Q: The target is a STAS/SEC14 domain-containing protein from Mesorhizobium: MAVFLQRNGALVSLLAEAPADPADGERYVEALGRLSLEQEPFVLLVDIGIEIALSDAQRKAQNLWYKAQREQLEKACRACALVRSAADDNMQRVWQSLFGFPVLVTRSRAEADAFLSGYAPKDYAK

The starting binder is a nanobody, numbered sequentially along its chain: QVQLVESGGGLVQAGGSLRLSCAASGFTFRILSMGWYRQAPGKQRELVAAIEMFGFTDYADFVKGRFTISRGNAKNTVYLQMNSLSVEDTAVYYCATEAESSRSRGLYDYWGQGTQVTVSS

The predicted pose of the binder on its target:
Amino acid sequence: MAVFLQRNGALVSLLAEAPADPADGERYVEALGRLSLEQEPFVLLVDIGIEIALSDAQRKAQNLWYKAQREQLEKACRACALVRSAADDNMQRVWQSLFGFPVLVTRSRAEADAFLSGYAPKDYAK
Amino acid sequence: QVQLVESGGGLVQAGGSLRLSCAASGFTFRILSMGWYRQAPGKQRELVAAIEMFGFTDYADFVKGRFTISRGNAKNTVYLQMNSLSVEDTAVYYCATEAESSRSRGLYDYWGQGTQVTVSS
Repeated sequence: MAVFLQRNGALVSLLAEAPADPADGERYVEALGRLSLEQEPFVLLVDIGIEIALSDAQRKAQNLWYKAQREQLEKACRACALVRSAADDNMQRVWQSLFGFPVLVTRSRAEADAFLSGYAPKDYAK
Repeated sequence: QVQLVESGGGLVQAGGSLRLSCAASGFTFRILSMGWYRQAPGKQRELVAAIEMFGFTDYADFVKGRFTISRGNAKNTVYLQMNSLSVEDTAVYYCATEAESSRSRGLYDYWGQGTQVTVSS
């Protein structure tokens, strides 16, 4: 499985691992929809270890999702860490500008985990 | 009104480099996606590079690692660093964006006027 969303305690994770699959774009958009349903407090890890090829329609769906769901996400999500091999200061600034909660963009999964643990609700370690 | 202004185009010899810039003005809202497209004479407009809100970058196959899309330090700015240019890169390059407030059904809501890139052998 290349793209999936899971919750373990207060940690919600959107993960994508090799090998890439032609259906990954569809799974990604579906995962965004499921993420919007999380109403109890959480911290969010986005660790996309592959490049997901989004169609034009899927890119639009992602943008429409953000427009429709940003406020709800900001009520429940306490922090987000994005792990990308292309992480840089500009990506960090852009991502932080999109959301009202603390965001870290990093190349290091260990740094992301440390960042999220500092914001997690008390049951995070479960 | 929202305007996108491309700059940085021009004439360059094959093997050379250019950095295109796109400055957006009149925006009072977040920009979600930004991208570069190009159109050569007699061809359809085609994607060159896009940067998405969640950090996915998408490059056309013809880029082959030569170009890099990035957002600038200034709000609502995007760059395209173009290295190892060849004659086949000759085209008008357009910046495009999708904004938080848009209800458009198209892929991108706002397009620039374009900047000419000409690569001589």

A: All structures and mutation effects here come from computational prediction, not measurement.

Q: F56Y changes the binder's Phe56 in CDR2, which rests against the target's Tyr28, Ile48, Ile52 and Arg84. Is this variant a stronger binder?

A: No, it's predicted to bind about as well, so the starting sequence remains the template for further mutations. Tyr56 trades those partners for the target's Arg59, perhaps because its hydroxyl prefers more polar surroundings.

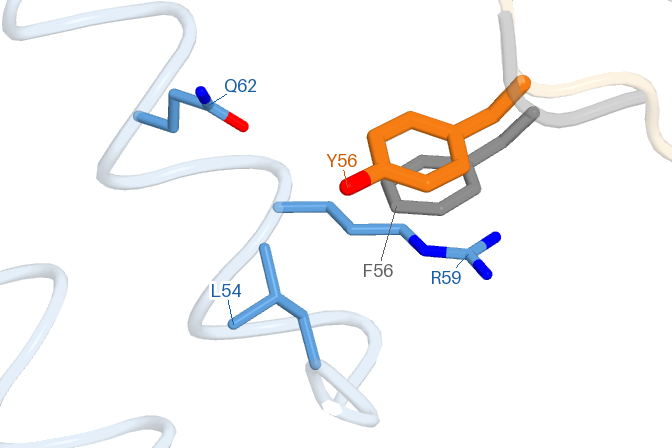
F56Y near the target's Leu54, Arg59 and Gln62, with the old side chain gray, the new one orange and target residues blue. Each close-up shows one of several predicted models, with close polar atoms joined by dashes; the description keeps to bonds found in a majority of the models.

Q: In CDR3, Ser104 makes a backbone hydrogen bond to the target's Lys60. What does S104I do to the strength of the complex?

A: It weakens it in the prediction. No reliable pose emerges, but a branched, hydrophobic side chain may suit this loop poorly.

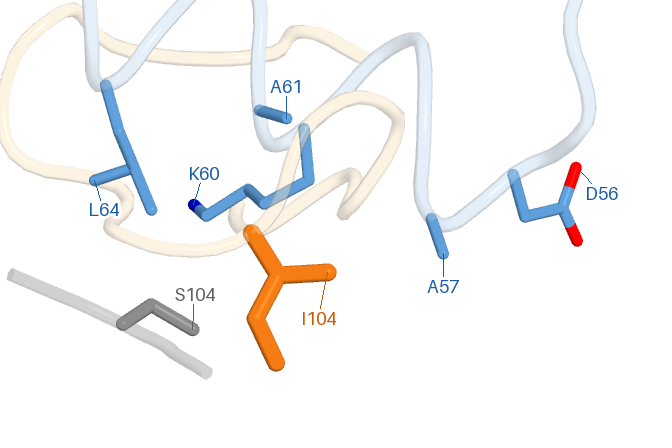
S104I near the target's Asp56, Lys60 and Leu64.

Q: Glu52 in CDR2 forms a salt bridge with the target's Arg59, and the backbone of Gly106 in CDR3 bonds to the target's Lys60. Would you keep E52S+G106E or drop it?

A: Keep it; predicted binding improves greatly, making this the template. Ser52 touches Arg59 without the salt bridge, and Glu106 retains the backbone bond. These contacts don't explain the gain, and neither mutation can be credited alone.

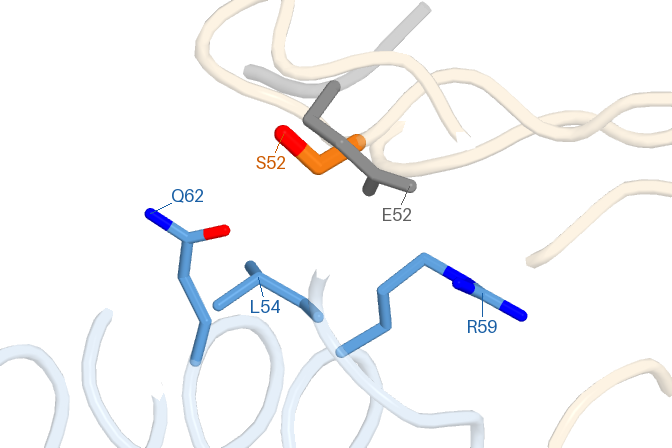
E52S near the target's Leu54, Arg59 and Gln62.

Q: M53Y+E106W replaces that new glutamate and CDR2's Met53, which lies against the target's Gln62, Tyr66 and Leu98. Does it weaken the interaction?

A: Yes, the modelled interaction is far weaker, with no dependable pose. Either large aromatic ring might crowd the interface.

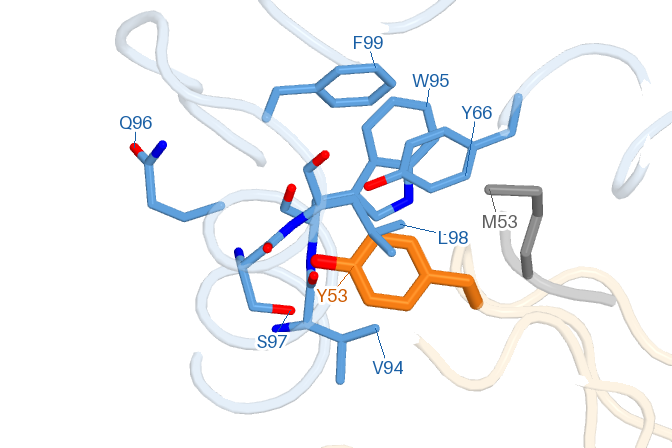
M53Y near the target's Tyr66, Val94 and Leu98.

Q: CDR3's Glu100 touches the target's Tyr66 and forms a salt bridge with its Arg70. Is the E100R variant a stronger binder?

A: No, it's predicted to be much weaker. Its placement is uncertain, but reversing the charge probably turns attraction to Arg70 into repulsion.

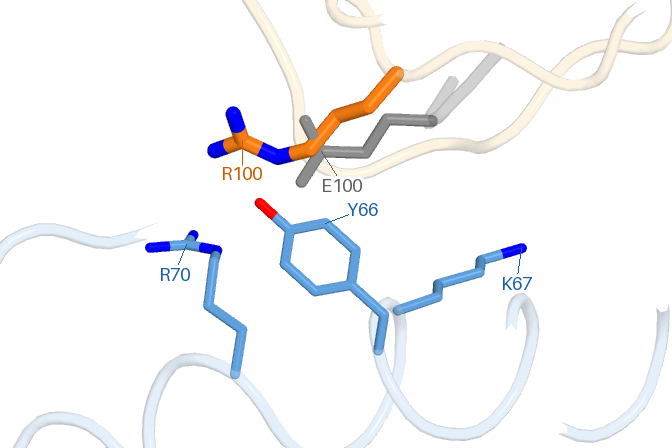
E100R near the target's Tyr66, Lys67 and Arg70.

Q: The binder's Ser52 touches the target's Arg59, while Phe56 meets the target's Tyr28, Ile48 and Ile52. What does S52Y+F56Y do to the complex?

A: It lowers the computed strength. Both tyrosines contact Arg59, and the binder's Phe54 loses the target's Trp65. Since F56Y alone is about neutral in the starting design, added bulk at 52, or the pairing of two rings, may be responsible.

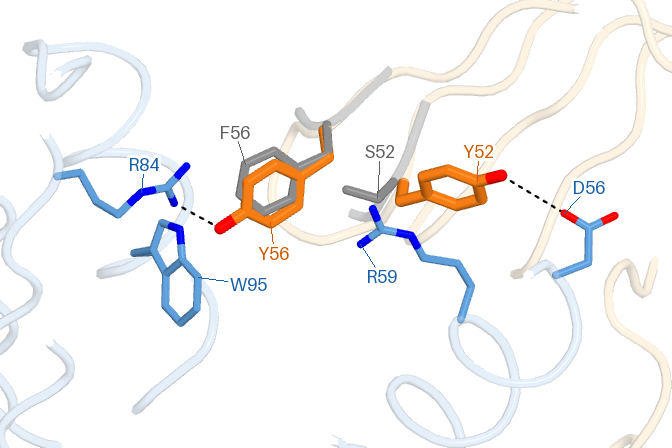
S52Y+F56Y with the target's Asp56, Arg59, Arg84 and Trp95.

Q: In CDR3, Glu98 forms salt bridges with the target's Lys60 and Lys67 and a hydrogen bond with its Asn63, while Tyr108 only grazes the target's Arg59. Would you keep E98D+Y108W?

A: Either way; predicted binding hardly shifts, and the template stays. The shorter Asp98 preserves those bonds, which likely explains the tolerance, and Trp108 remains peripheral. The binder's Asp58 loses its salt bridge to Arg59, while its Ser33 gains a contact there.

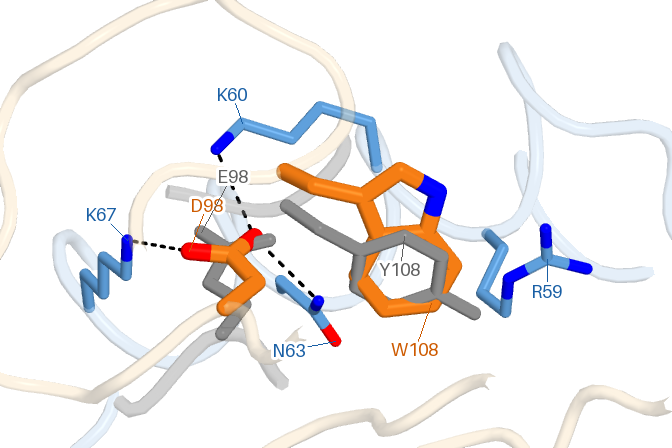
E98D+Y108W with the target's Arg59, Lys60, Asn63 and Lys67.

Q: CDR1's Leu32 sits against the target's Asn63, Tyr66 and Lys67, and CDR2's Asp58 pairs with the target's Arg59. Does L32H+D58L weaken the interaction?

A: Yes, severely, according to the prediction, which yields no trustworthy pose. Leucine cannot form the salt bridge, and polar histidine may pack less well at 32; either could contribute.

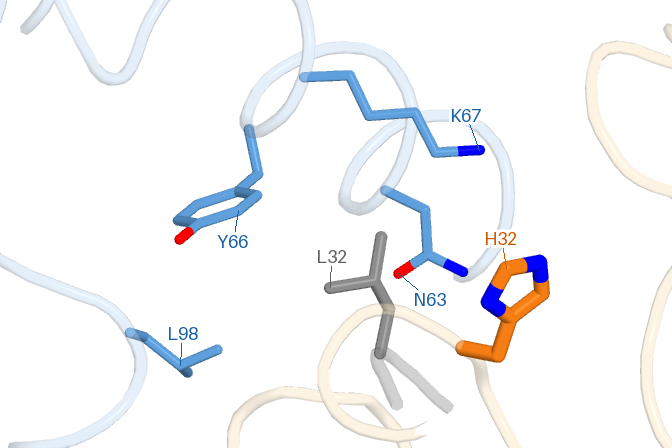
L32H near the target's Asn63, Tyr66 and Lys67.

Q: Ser33 in CDR1 hydrogen-bonds to the target's Asn63, and Leu107 in CDR3 touches the target's Asp56. Is S33I+L107V a stronger binder?

A: No, it's expected to be far weaker, and its position on the target is unresolved. Isoleucine lacks the bonding hydroxyl and valine has less reach, so both are plausible causes.

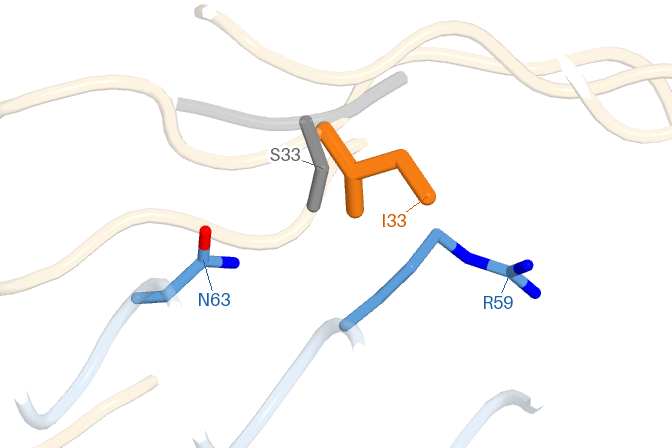
S33I near the target's Arg59 and Asn63.

Q: The backbone of CDR3's Ser102 bonds to the target's Lys67. What does S102F do to the strength of the complex?

A: It strengthens the modelled complex, and this design becomes the template. Phe102 has no consistent target partner, and the binder's Arg30 loses a hydrogen bond to the backbone of the target's Ser97. The contacts leave the gain unexplained, though a change in loop shape is possible.

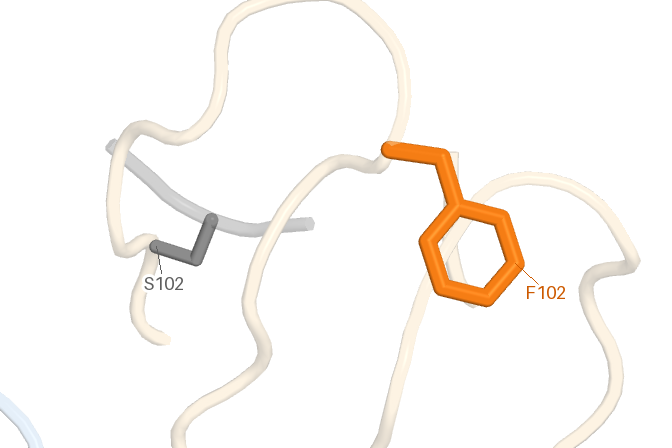
S102F, with no target residue near enough to be drawn.

Q: M53T alters the binder's Met53, which contacts the target's Gln62, Tyr66 and Leu98. Would you keep it or drop it?

A: Drop it; predicted binding suffers badly. Thr53 reaches only Leu98, suggesting that methionine's length is needed to span this patch. The binder's Thr57 also loses a backbone bond to the target's Glu51, and the binder's Asp58 ends up near the like-charged target residue Asp56.

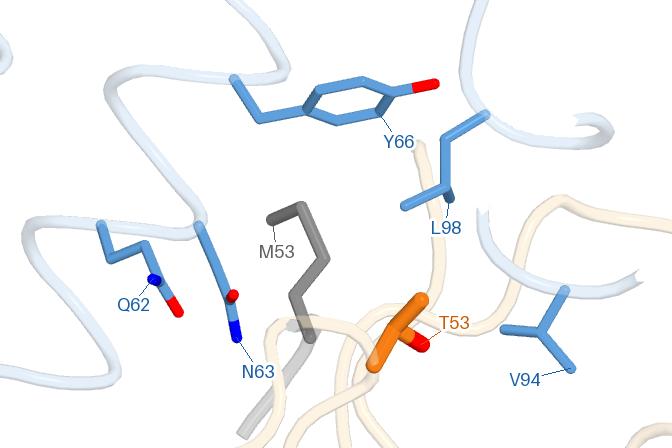
M53T near the target's Gln62, Tyr66 and Leu98.

Q: F56L removes the binder's ring beside the target's Tyr28, Ile48 and Ile52. Does it weaken the interaction?

A: Yes, the computed interaction weakens. Leu56 touches the target's Tyr28 and Leu54 but neither isoleucine, and the binder's Thr57 again loses its backbone bond. Leucine is hydrophobic too, but apparently fills this site less well.

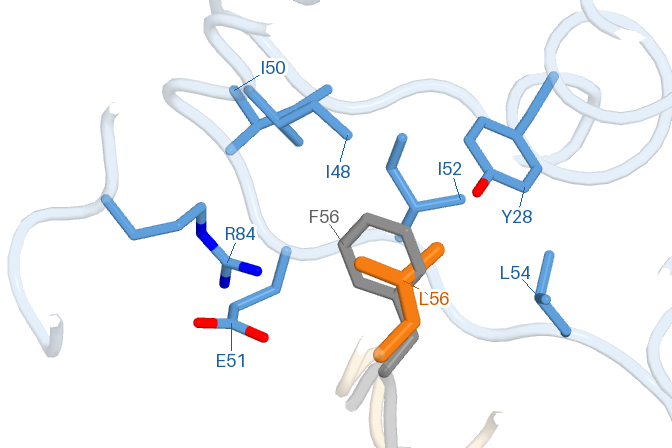
F56L near the target's Tyr28, Ile48, Ile52 and Leu54.

Q: F56N+E98Q changes the same phenylalanine plus the binder's Glu98, now bonded to the target's Lys60 and Asn63. Is this design a stronger binder?

A: No, it's predicted to be much weaker, with no convincing pose. A small polar residue at the hydrophobic site and the loss of a charge opposite Lys60 could each be costly.

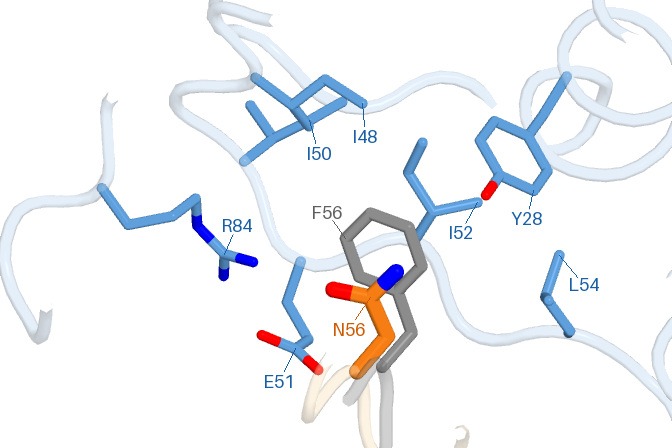
F56N near the target's Tyr28, Ile48 and Ile52.

Q: CDR2's Phe54 nestles among the target's Gln62, Trp65, Trp95, Leu98 and Phe99. What does F54N do to the complex?

A: It sharply reduces the predicted strength. The binder cannot be placed reliably, probably because asparagine is too small and polar for this largely aromatic pocket.

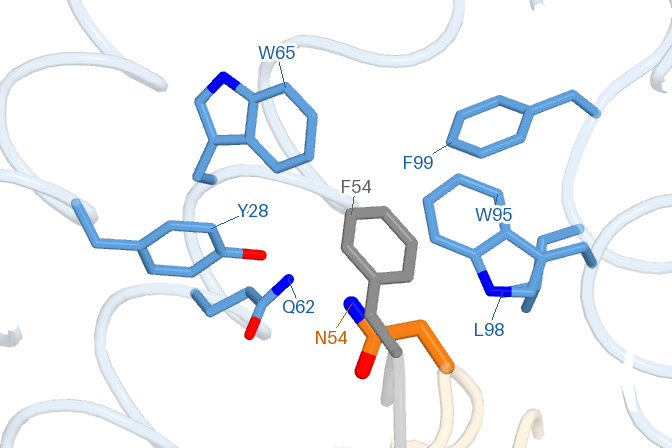
F54N near the target's Trp65, Trp95, Leu98 and Phe99.

Q: The binder's Met53 meets the target's Gln62, Tyr66 and Leu98, while Asp58 touches the target's Ala53 and Leu54 and pairs with its Arg59. Does M53H+D58I weaken the interaction?

A: Yes, the modelled interaction is far weaker. His53 contacts the target's Val94 and Leu98, and Ile58 touches Leu54 and Arg59 without a salt bridge. The binder's Phe54 also swaps the target's Phe99 for Tyr66. Altered packing, the missing charge or both may be to blame.

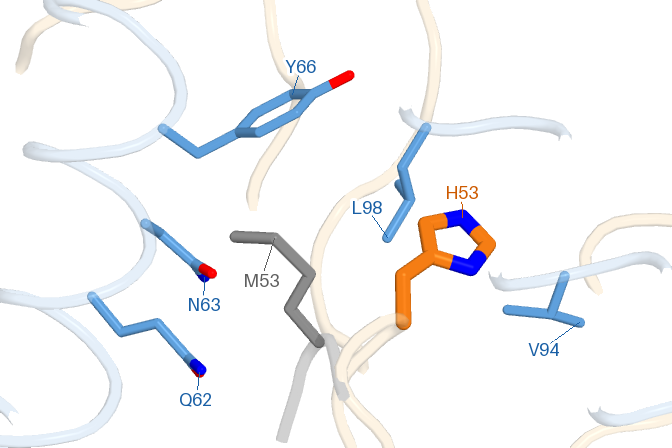
M53H near the target's Gln62, Tyr66, Val94 and Leu98.

Q: Which design comes out best overall?

A: E52S+S102F+G106E is predicted to bind far better than the start, with moderate confidence in its interface. Its sequence is: QVQLVESGGGLVQAGGSLRLSCAASGFTFRILSMGWYRQAPGKQRELVAAISMFGFTDYADFVKGRFTISRGNAKNTVYLQMNSLSVEDTAVYYCATEAESFRSRELYDYWGQGTQVTVSS

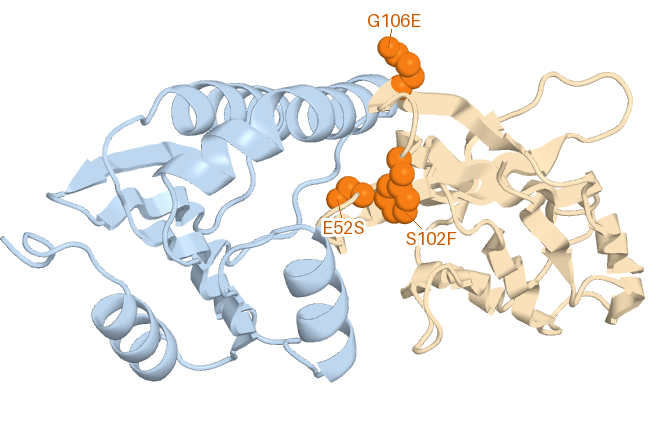
The whole final complex, with the target pale blue, the binder pale orange and the E52S+S102F+G106E side chains as orange spheres.

Q: What does this target want from a binder?

A: The predictions favor a hydrophobic core in CDR2: phenylalanine at 54 for the aromatic pocket, long, flexible methionine at 53, and an aromatic ring at 56, where tyrosine is tolerated but leucine falls short.

Around that core, they favor acidic CDR3 residues facing the target's basic helical surface. In the best design, the binder's Glu98, Glu100 and Glu106 pair with the target's Lys60, Arg70 and Lys67, respectively, and aspartate also appears acceptable at 98. Ser52 together with Glu106 is favored, as is Phe102, although the reasons are unclear.

They disfavor a positive charge at binder position 100, isoleucine at 104, and small polar residues at 53 or 54. Retaining the binder's Leu32, Ser33, Asp58 and Leu107 looks prudent, though that evidence comes only from paired mutations.